# Mutating a minibinder against a VapC9 PIN-like protein

The target is the VapC9 PIN-like domain-containing protein from Parvarchaeum.

Target sequence: MNEVVIDTNIMVYCFDNKLDLKVLLDNSLQENFSLVTIKKCMDELIQIKRQDVHKFFLFYGIKIIDFNVYKNTDSSLLEYCKGKKCFLFTEDKDLRNNAIRLGIKTLSLNGRSVKITG

Starting binder: SEEERKEKLNQLEIQFIFLARMFLFKVMGEDQIELDEEAERYAKEMLKAFKEKDFERFLKIAKEAKKKYKGAEKLFKEFVEEQKKLFEEAQ

Backbone model:
């Protein structure tokens, strides 16, 4: 099963713009998938004072992986995805470019739809 | 066009289900830290009612969810008004 790995900004964006992640991705992906994030991304929600988003996604049922190999969140995301059959869902251009250099497929928002790159 | 209507309906579904999950979160899950499988069932049933353009069935499901988890009457009314607007736009 493919994992869709979500960064912090995607969670905030979808919450703020009333976009349901499961349906959004179901409409764009032809494969079964699971939603995951790393603990650092969940911790960032608290650090930026978005406890509302944090609580909602706990209820929503995203799998949280305790993967803390680097201090930098982007580096931890890249290392988690490296060598796996997954998609990294991000709007950060630098993170996406680095993911592509490592052979990681990425997802990005295109309005209220999803675009695959890589 | 048919393609534009289909895309508009798809966008309304994404918004509808988000609002339904937010309602369920506020009535069922705000004091819980984990997924409530009953909440997931309600969300899926509400989305099905929306796809079938069945507002009466949606309303019955929403009332059931409210009763089971202590309805905030104002929150319920606001939710139903918002979702009714989406049903009308889906016409």
């Amino acid at each position: 099963m493919n994992e869709v790995v979500i960064d912090t900004n995607i969670m905030v964006y979808c919450f703020d713009n009333k976009l349901d992640l499961k349906v959004l991705l179901d409409n764009s992906l032809q494969e079964n998938f699971s939603l995951v994030t790393i603990k650092k991304c969940m911790d960032e929600l608290i650090q930026i004072k978005r406890q509302d988003v944090h609580k909602f996604f706990l209820f929503y049922g995203i799998k949280i992986i305790d993967f803390n190999v680097y201090k930098n969140t982007d580096s931890s995301l890249l290392e988690y995805c490296k060598g796996k059959k997954c998609f990294l869902f991000t709007e950060d251009k630098d993170l996406r470019n680095n993911a592509i250099r490592l052979g990681i497929k990425t997802l990005s928002l295109n309005g209220r739809s999803v675009k695959i790159t890589g | 066009s048919e393609e534009e209507r289909k895309e508009k309906l798809n966008q309304l579904e994404i918004q509808f289900i988000f609002l339904a999950r937010m309602f369920l979160f506020k009535v069922m899950g705000e004091d819980q830290i984990e997924l409530d499988e009953e909440a997931e069932r309600y969300a899926k049933e509400m989305l099905k009612a929306f796809k079938e353009k069945d507002f009466e069935r949606f309303l019955k499901i929403a009332k059931e969810a409210k009763k089971k988890y202590k309805g905030a009457e104002k929150l319920f009314k606001e939710f139903v008004e918002e979702q009714k607007k989406l049903f009308e736009e889906a016409q």

Every structure and binding outcome here is a prediction, and nothing was measured.

## Trial 1: F18E, R21K, A39G

With F18E, R21K and A39G, predicted affinity falls sharply. In the starting binder's first helix, Phe18 rests against target Phe15, Lys18, Leu19, Asp20 and Phe56, while Arg21 forms a salt bridge with target Asp20. On the second helix, Ala39 touches target Phe59. The variant cannot be placed reliably. Putting a carboxylate into a largely hydrophobic site is a plausible cause, though the mutations are not tested separately.

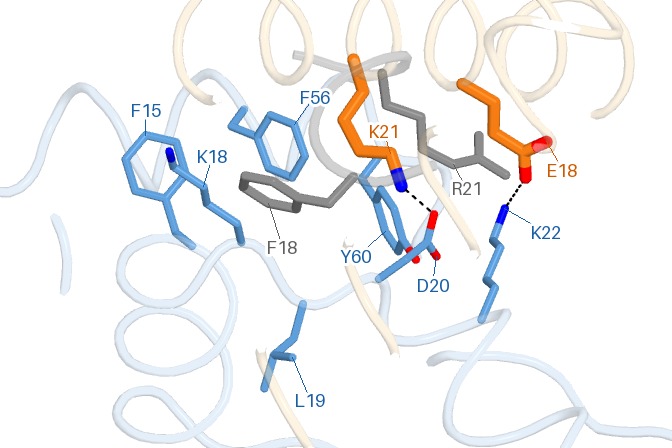
R21K and F18E near target Phe15, Asp20 and Phe56, with old side chains gray, new ones orange and target residues blue. Only one of the repeated predictions is pictured each time, with dashes for its possible hydrogen bonds; the text counts only contacts that most of the models share.

## Trial 2: I17L

Carrying I17L, the binder is predicted to bind worse than the working design, still the starting sequence. Both side chains meet target Asp20 and Val23, so the contacts leave the loss unexplained.

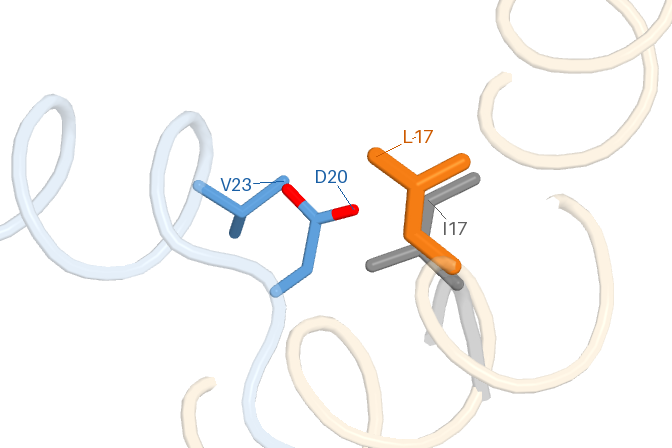
I17L beside target Asp20 and Val23.

## Trial 3: M22G

If M22G is applied, binding is expected to drop steeply. Binder Met22 lies against target Phe15 and Phe56, and without it no dependable binding pose emerges. Glycine probably both empties this aromatic site and loosens the first helix.

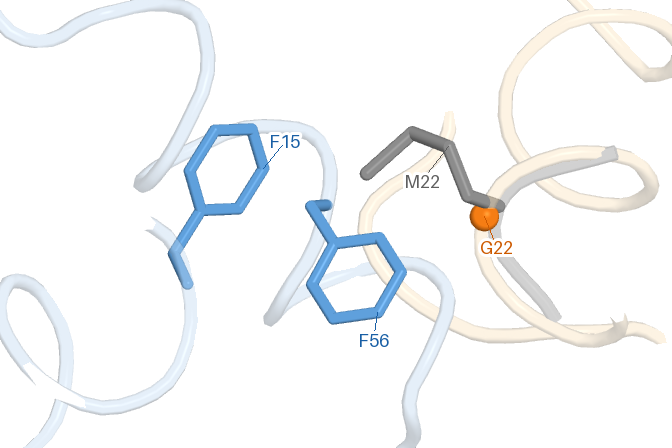
M22G overlaid on the earlier pose, with target Phe15 and Phe56.

## Trial 4: L19A

L19A leaves predicted affinity about unchanged and is not kept. Binder Leu19 touches target Lys18, whereas alanine has no lasting partner. Elsewhere, binder Gln11 loses a hydrogen bond to target Arg112, while binder Leu35 and Asp36 gain contacts around target Leu58, Phe59 and Gly61. The leucine appears dispensable.

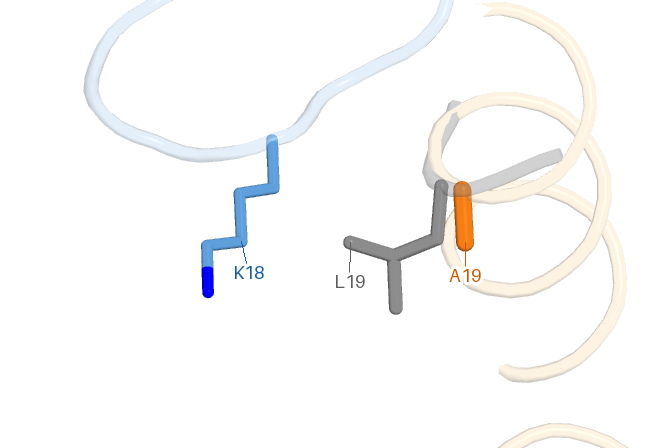
L19A beside target Lys18.

## Trial 5: Q15R, R21I, L24V

Versus the working design, Q15R with R21I and L24V is predicted to bind far worse. Binder Gln15 and Leu24 only graze the target, but Arg21 pairs with target Asp20 and leans on Phe56 and Tyr60. No trustworthy complex is obtained. Isoleucine cannot form that salt bridge, and the new arginine may be repelled by target Lys18 and Arg112.

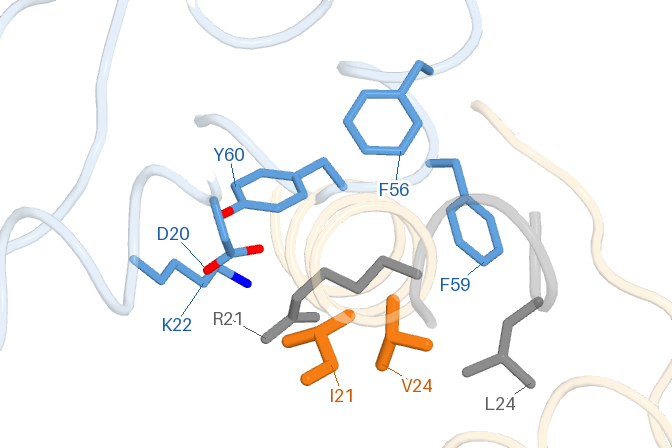
R21I and L24V overlaid on the earlier pose, with target Asp20, Phe56, Phe59 and Tyr60.

## Trial 6: Q11W

With Q11W, predicted affinity rises greatly, and this variant becomes the working design. Binder Gln11 hydrogen-bonds to target Arg112, whereas tryptophan packs against both Arg112 and Leu19. A broad ring suits leucine and arginine's flat guanidinium group, and may bury enough surface to outweigh the lost bonds. Binder Gln32 also gains contact with target Phe59, while Arg21 loses target Phe56.

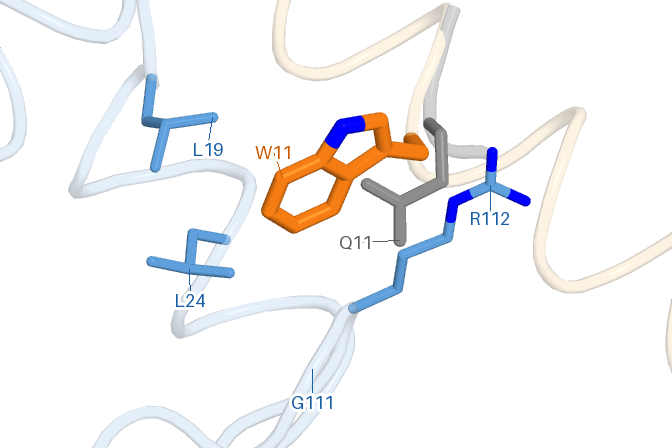
Q11W among target Leu19, Leu24, Gly111 and Arg112.

## Trial 7: L19A, E34Q, L47M

Carrying L19A, E34Q and L47M, the binder is predicted to bind far worse than the working design. Ala19 again loses target Lys18, loop position 34 still just brushes target Leu58 and Phe59, and Met47 sits more firmly on target Val23. Amid other gains, binder Ile14 loses target Asp20 and Gln32 loses target Phe59. These modest shifts do not account for so large a drop.

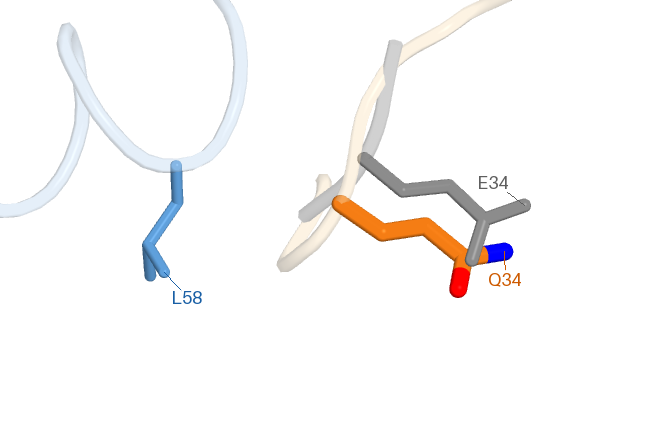
E34Q beside target Leu58.

## Trial 8: I14M, F18L, L19F

If I14M, F18L and L19F are applied, binding is expected to weaken greatly. Binder Ile14 and Phe18 together cover target Leu19 and Asp20, with Ile14 also reaching Val23 and Leu24. The variant's placement is uncertain. All three replacements are hydrophobic, which suggests that shape matters too.

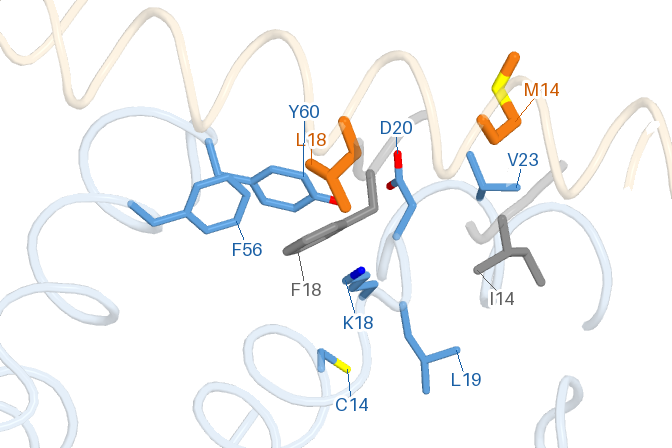
F18L and I14M near target Leu19, Asp20, Val23 and Phe56.

## Trial 9: I33L

I33L lowers predicted affinity. In the binder's loop, Ile33 hardly reaches target Leu58, whereas leucine settles against it, and binder Arg21 regains target Phe56. The added contacts do not explain the decline, so more contact is no guarantee of improvement.

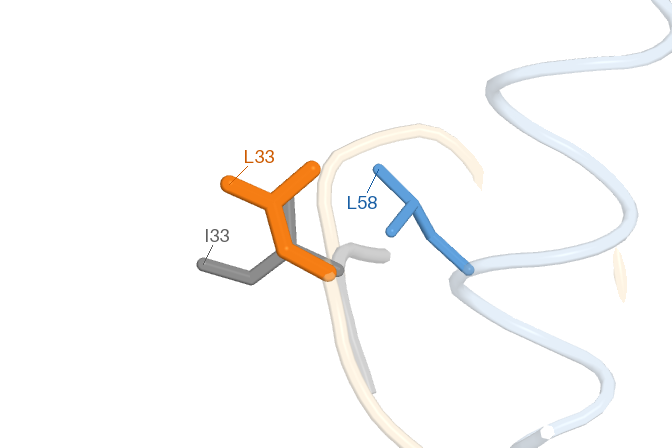
I33L beside target Leu58.

## Trial 10: I14L, I17E, F18H

Versus the working design, I14L with I17E and F18H is predicted to bind much worse. All three binder positions originally touch target Asp20, and the variant has no reliable pose. Glutamate could repel that aspartate, while histidine offers target Phe15 and Phe56 a smaller, more polar ring.

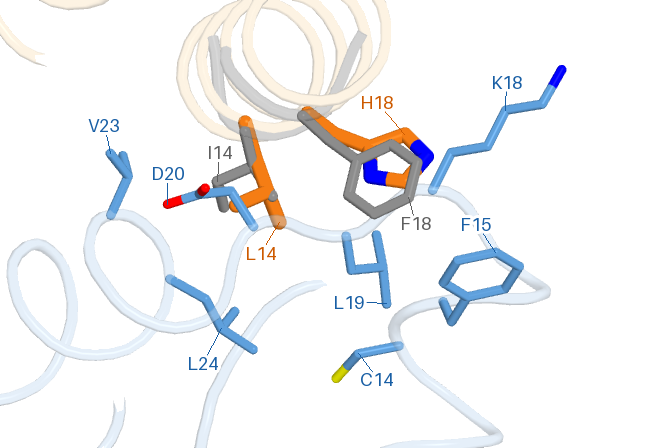
I14L and F18H overlaid on the earlier pose, with target Phe15, Leu19, Asp20 and Val23.

## Trial 11: W11H, I14E, F18V

With W11H, I14E and F18V, predicted affinity plunges. All three original binder residues press on target Leu19, and no convincing complex remains. Shrinking two side chains and charging the third probably removes much of the hydrophobic cover.

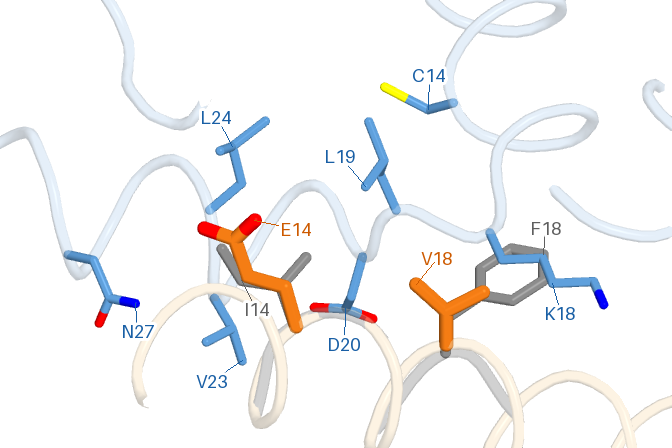
F18V and I14E overlaid on the earlier pose, with target Leu19, Asp20, Val23 and Leu24.

## Trial 12: F18L, E34M, L47I

Carrying F18L, E34M and L47I, the binder is predicted to bind far worse, and its position on the target is unresolved. Binder Glu34 and Leu47 make only glancing contact, so losing the extensively packed Phe18 ring is the likeliest cause.

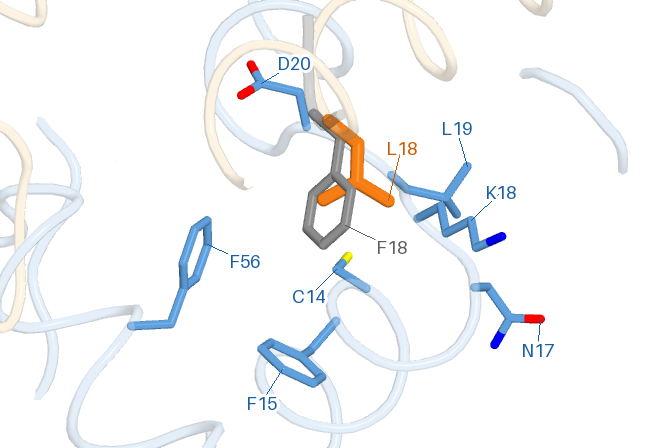
F18L overlaid on the earlier pose, with target Phe15, Lys18, Leu19 and Phe56.

## Trial 13: F18W, R21K, F25L

If F18W, R21K and F25L are applied, binding is expected to fall steeply. Binder Phe25 lies across target Lys55, Phe56 and Phe59, where leucine offers less surface. Tryptophan may overfill the binder's Phe18 site, and lysine may pair less well with target Asp20. Without a dependable pose, these remain guesses.

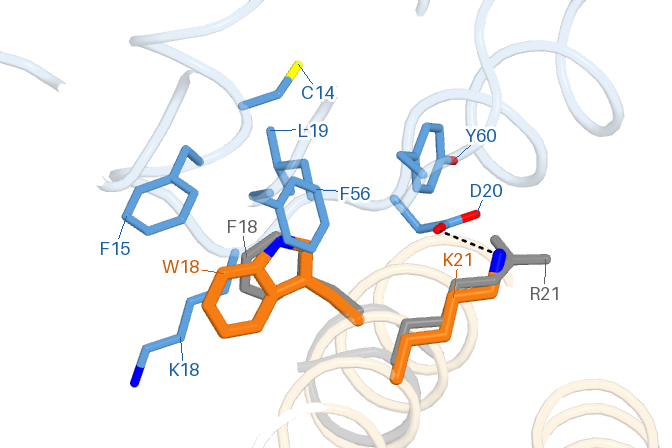
F18W and R21K near target Phe15, Asp20, Phe56 and Tyr60.

## Trial 14: W11Q, F18N, L24M

Together, W11Q, F18N and L24M greatly lower predicted affinity. Binder Leu24 only skims target Phe59, and W11Q undoes the earlier gain. The starting binder docks with Gln11, however, so this variant's lack of a reliable pose may stem from placing polar asparagine against target Phe15 and Phe56.

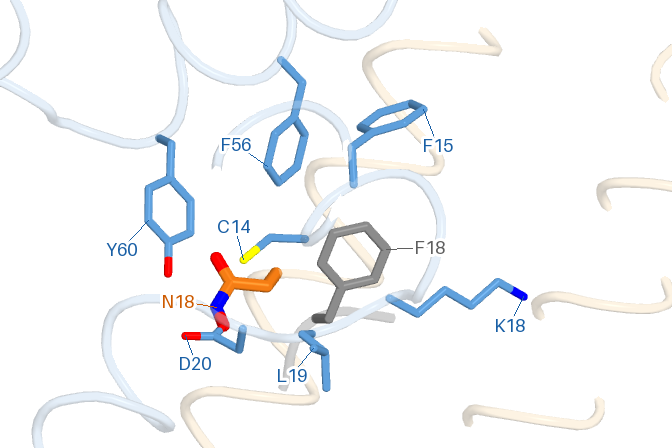
F18N near target Phe15, Leu19 and Phe56.

## Trial 15: I14P, I17G, L35P

Versus the working design, I14P with I17G and L35P is predicted to bind better, and all three are carried forward. Binder Pro14 keeps target Leu19, Val23 and Leu24 and adds a backbone hydrogen bond with Asp20. Gly17 gives up most of isoleucine's contact, while Pro35 settles on target Gly61.

Binder Trp11 and Gln15 gain hydrogen bonds to target Arg112, and Glu13 gains one to target Asn27. Meanwhile, Trp11 loses target Leu19, and binder Leu19 loses target Lys18. Proline and glycine usually disrupt helices, but here they may let the first helix sit differently.

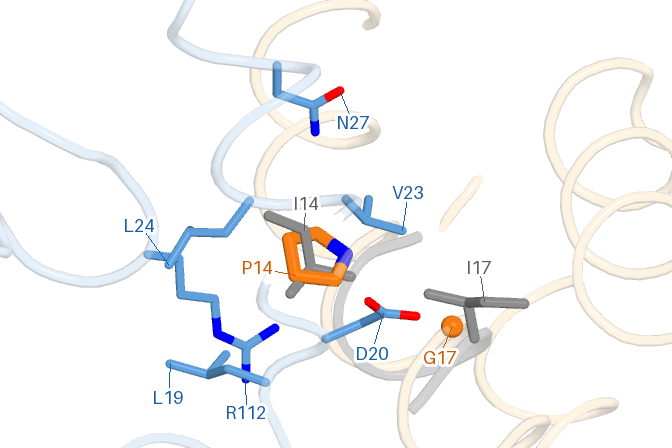
I14P and I17G near target Leu19, Asp20, Val23, Leu24, Asn27 and Arg112.

## Trial 16: P35L

With P35L, predicted affinity falls, so proline stays. Binder Pro35 rests on target Gly61, whereas leucine only grazes target Leu58 through Gly61, and binder Gln32 loses target Phe59. This reversion isolates a benefit of Pro35, perhaps from stiffening the loop, but leaves the separate effects of Pro14 and Gly17 unknown.

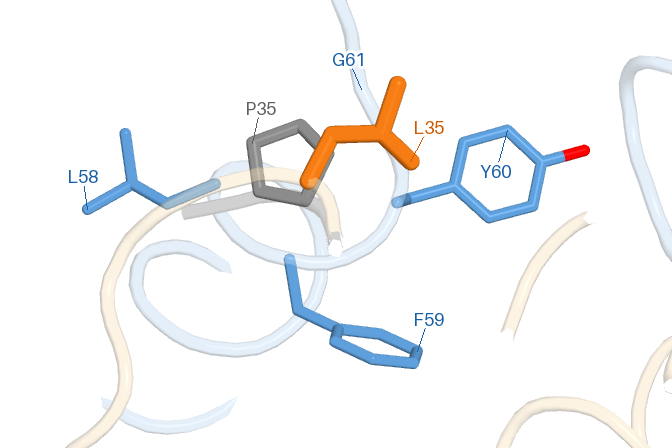
P35L beside target Leu58, Phe59, Tyr60 and Gly61.

## What this target wants

The best design comes from trial 15 and carries Q11W, I14P, I17G and L35P. It has a confidently modelled interface and is predicted to bind far better than the start.

Final binder: SEEERKEKLNWLEPQFGFLARMFLFKVMGEDQIEPDEEAERYAKEMLKAFKEKDFERFLKIAKEAKKKYKGAEKLFKEFVEEQKKLFEEAQ

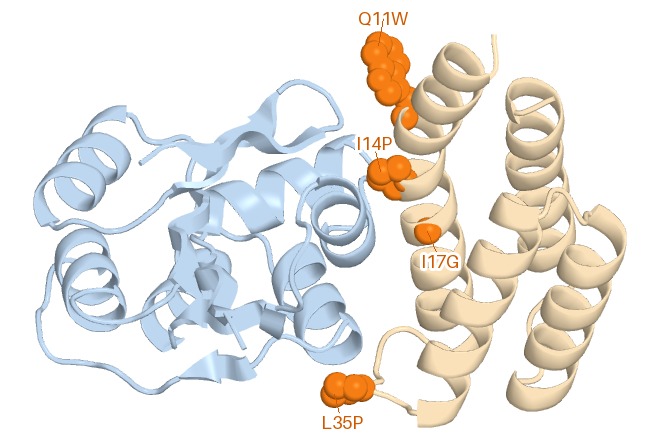
The final complex, with the target pale blue, the binder pale orange and side chains changed from the start as orange spheres.

The predictions favor a first helix that lays Phe18, Met22 and Phe25 over the target's aromatic patch of Phe15, Phe56 and Phe59, with Arg21 pairing with target Asp20. Of these binder positions, only 22 is tested alone, although every variant replacing Phe18 or Arg21 fares far worse.

They also favor tryptophan at binder position 11 near target Arg112, and loop proline at 35 against target Gly61. Position 14 supplies nonpolar cover for target Leu19, Val23 and Leu24, with Pro14 and Gly17 supported only in combination with Pro35.

The models argue against glycine at binder position 22, leucine at 17 or 33 and, less directly, acidic residues near target Asp20. Even swaps between similar hydrophobic side chains can cost predicted affinity.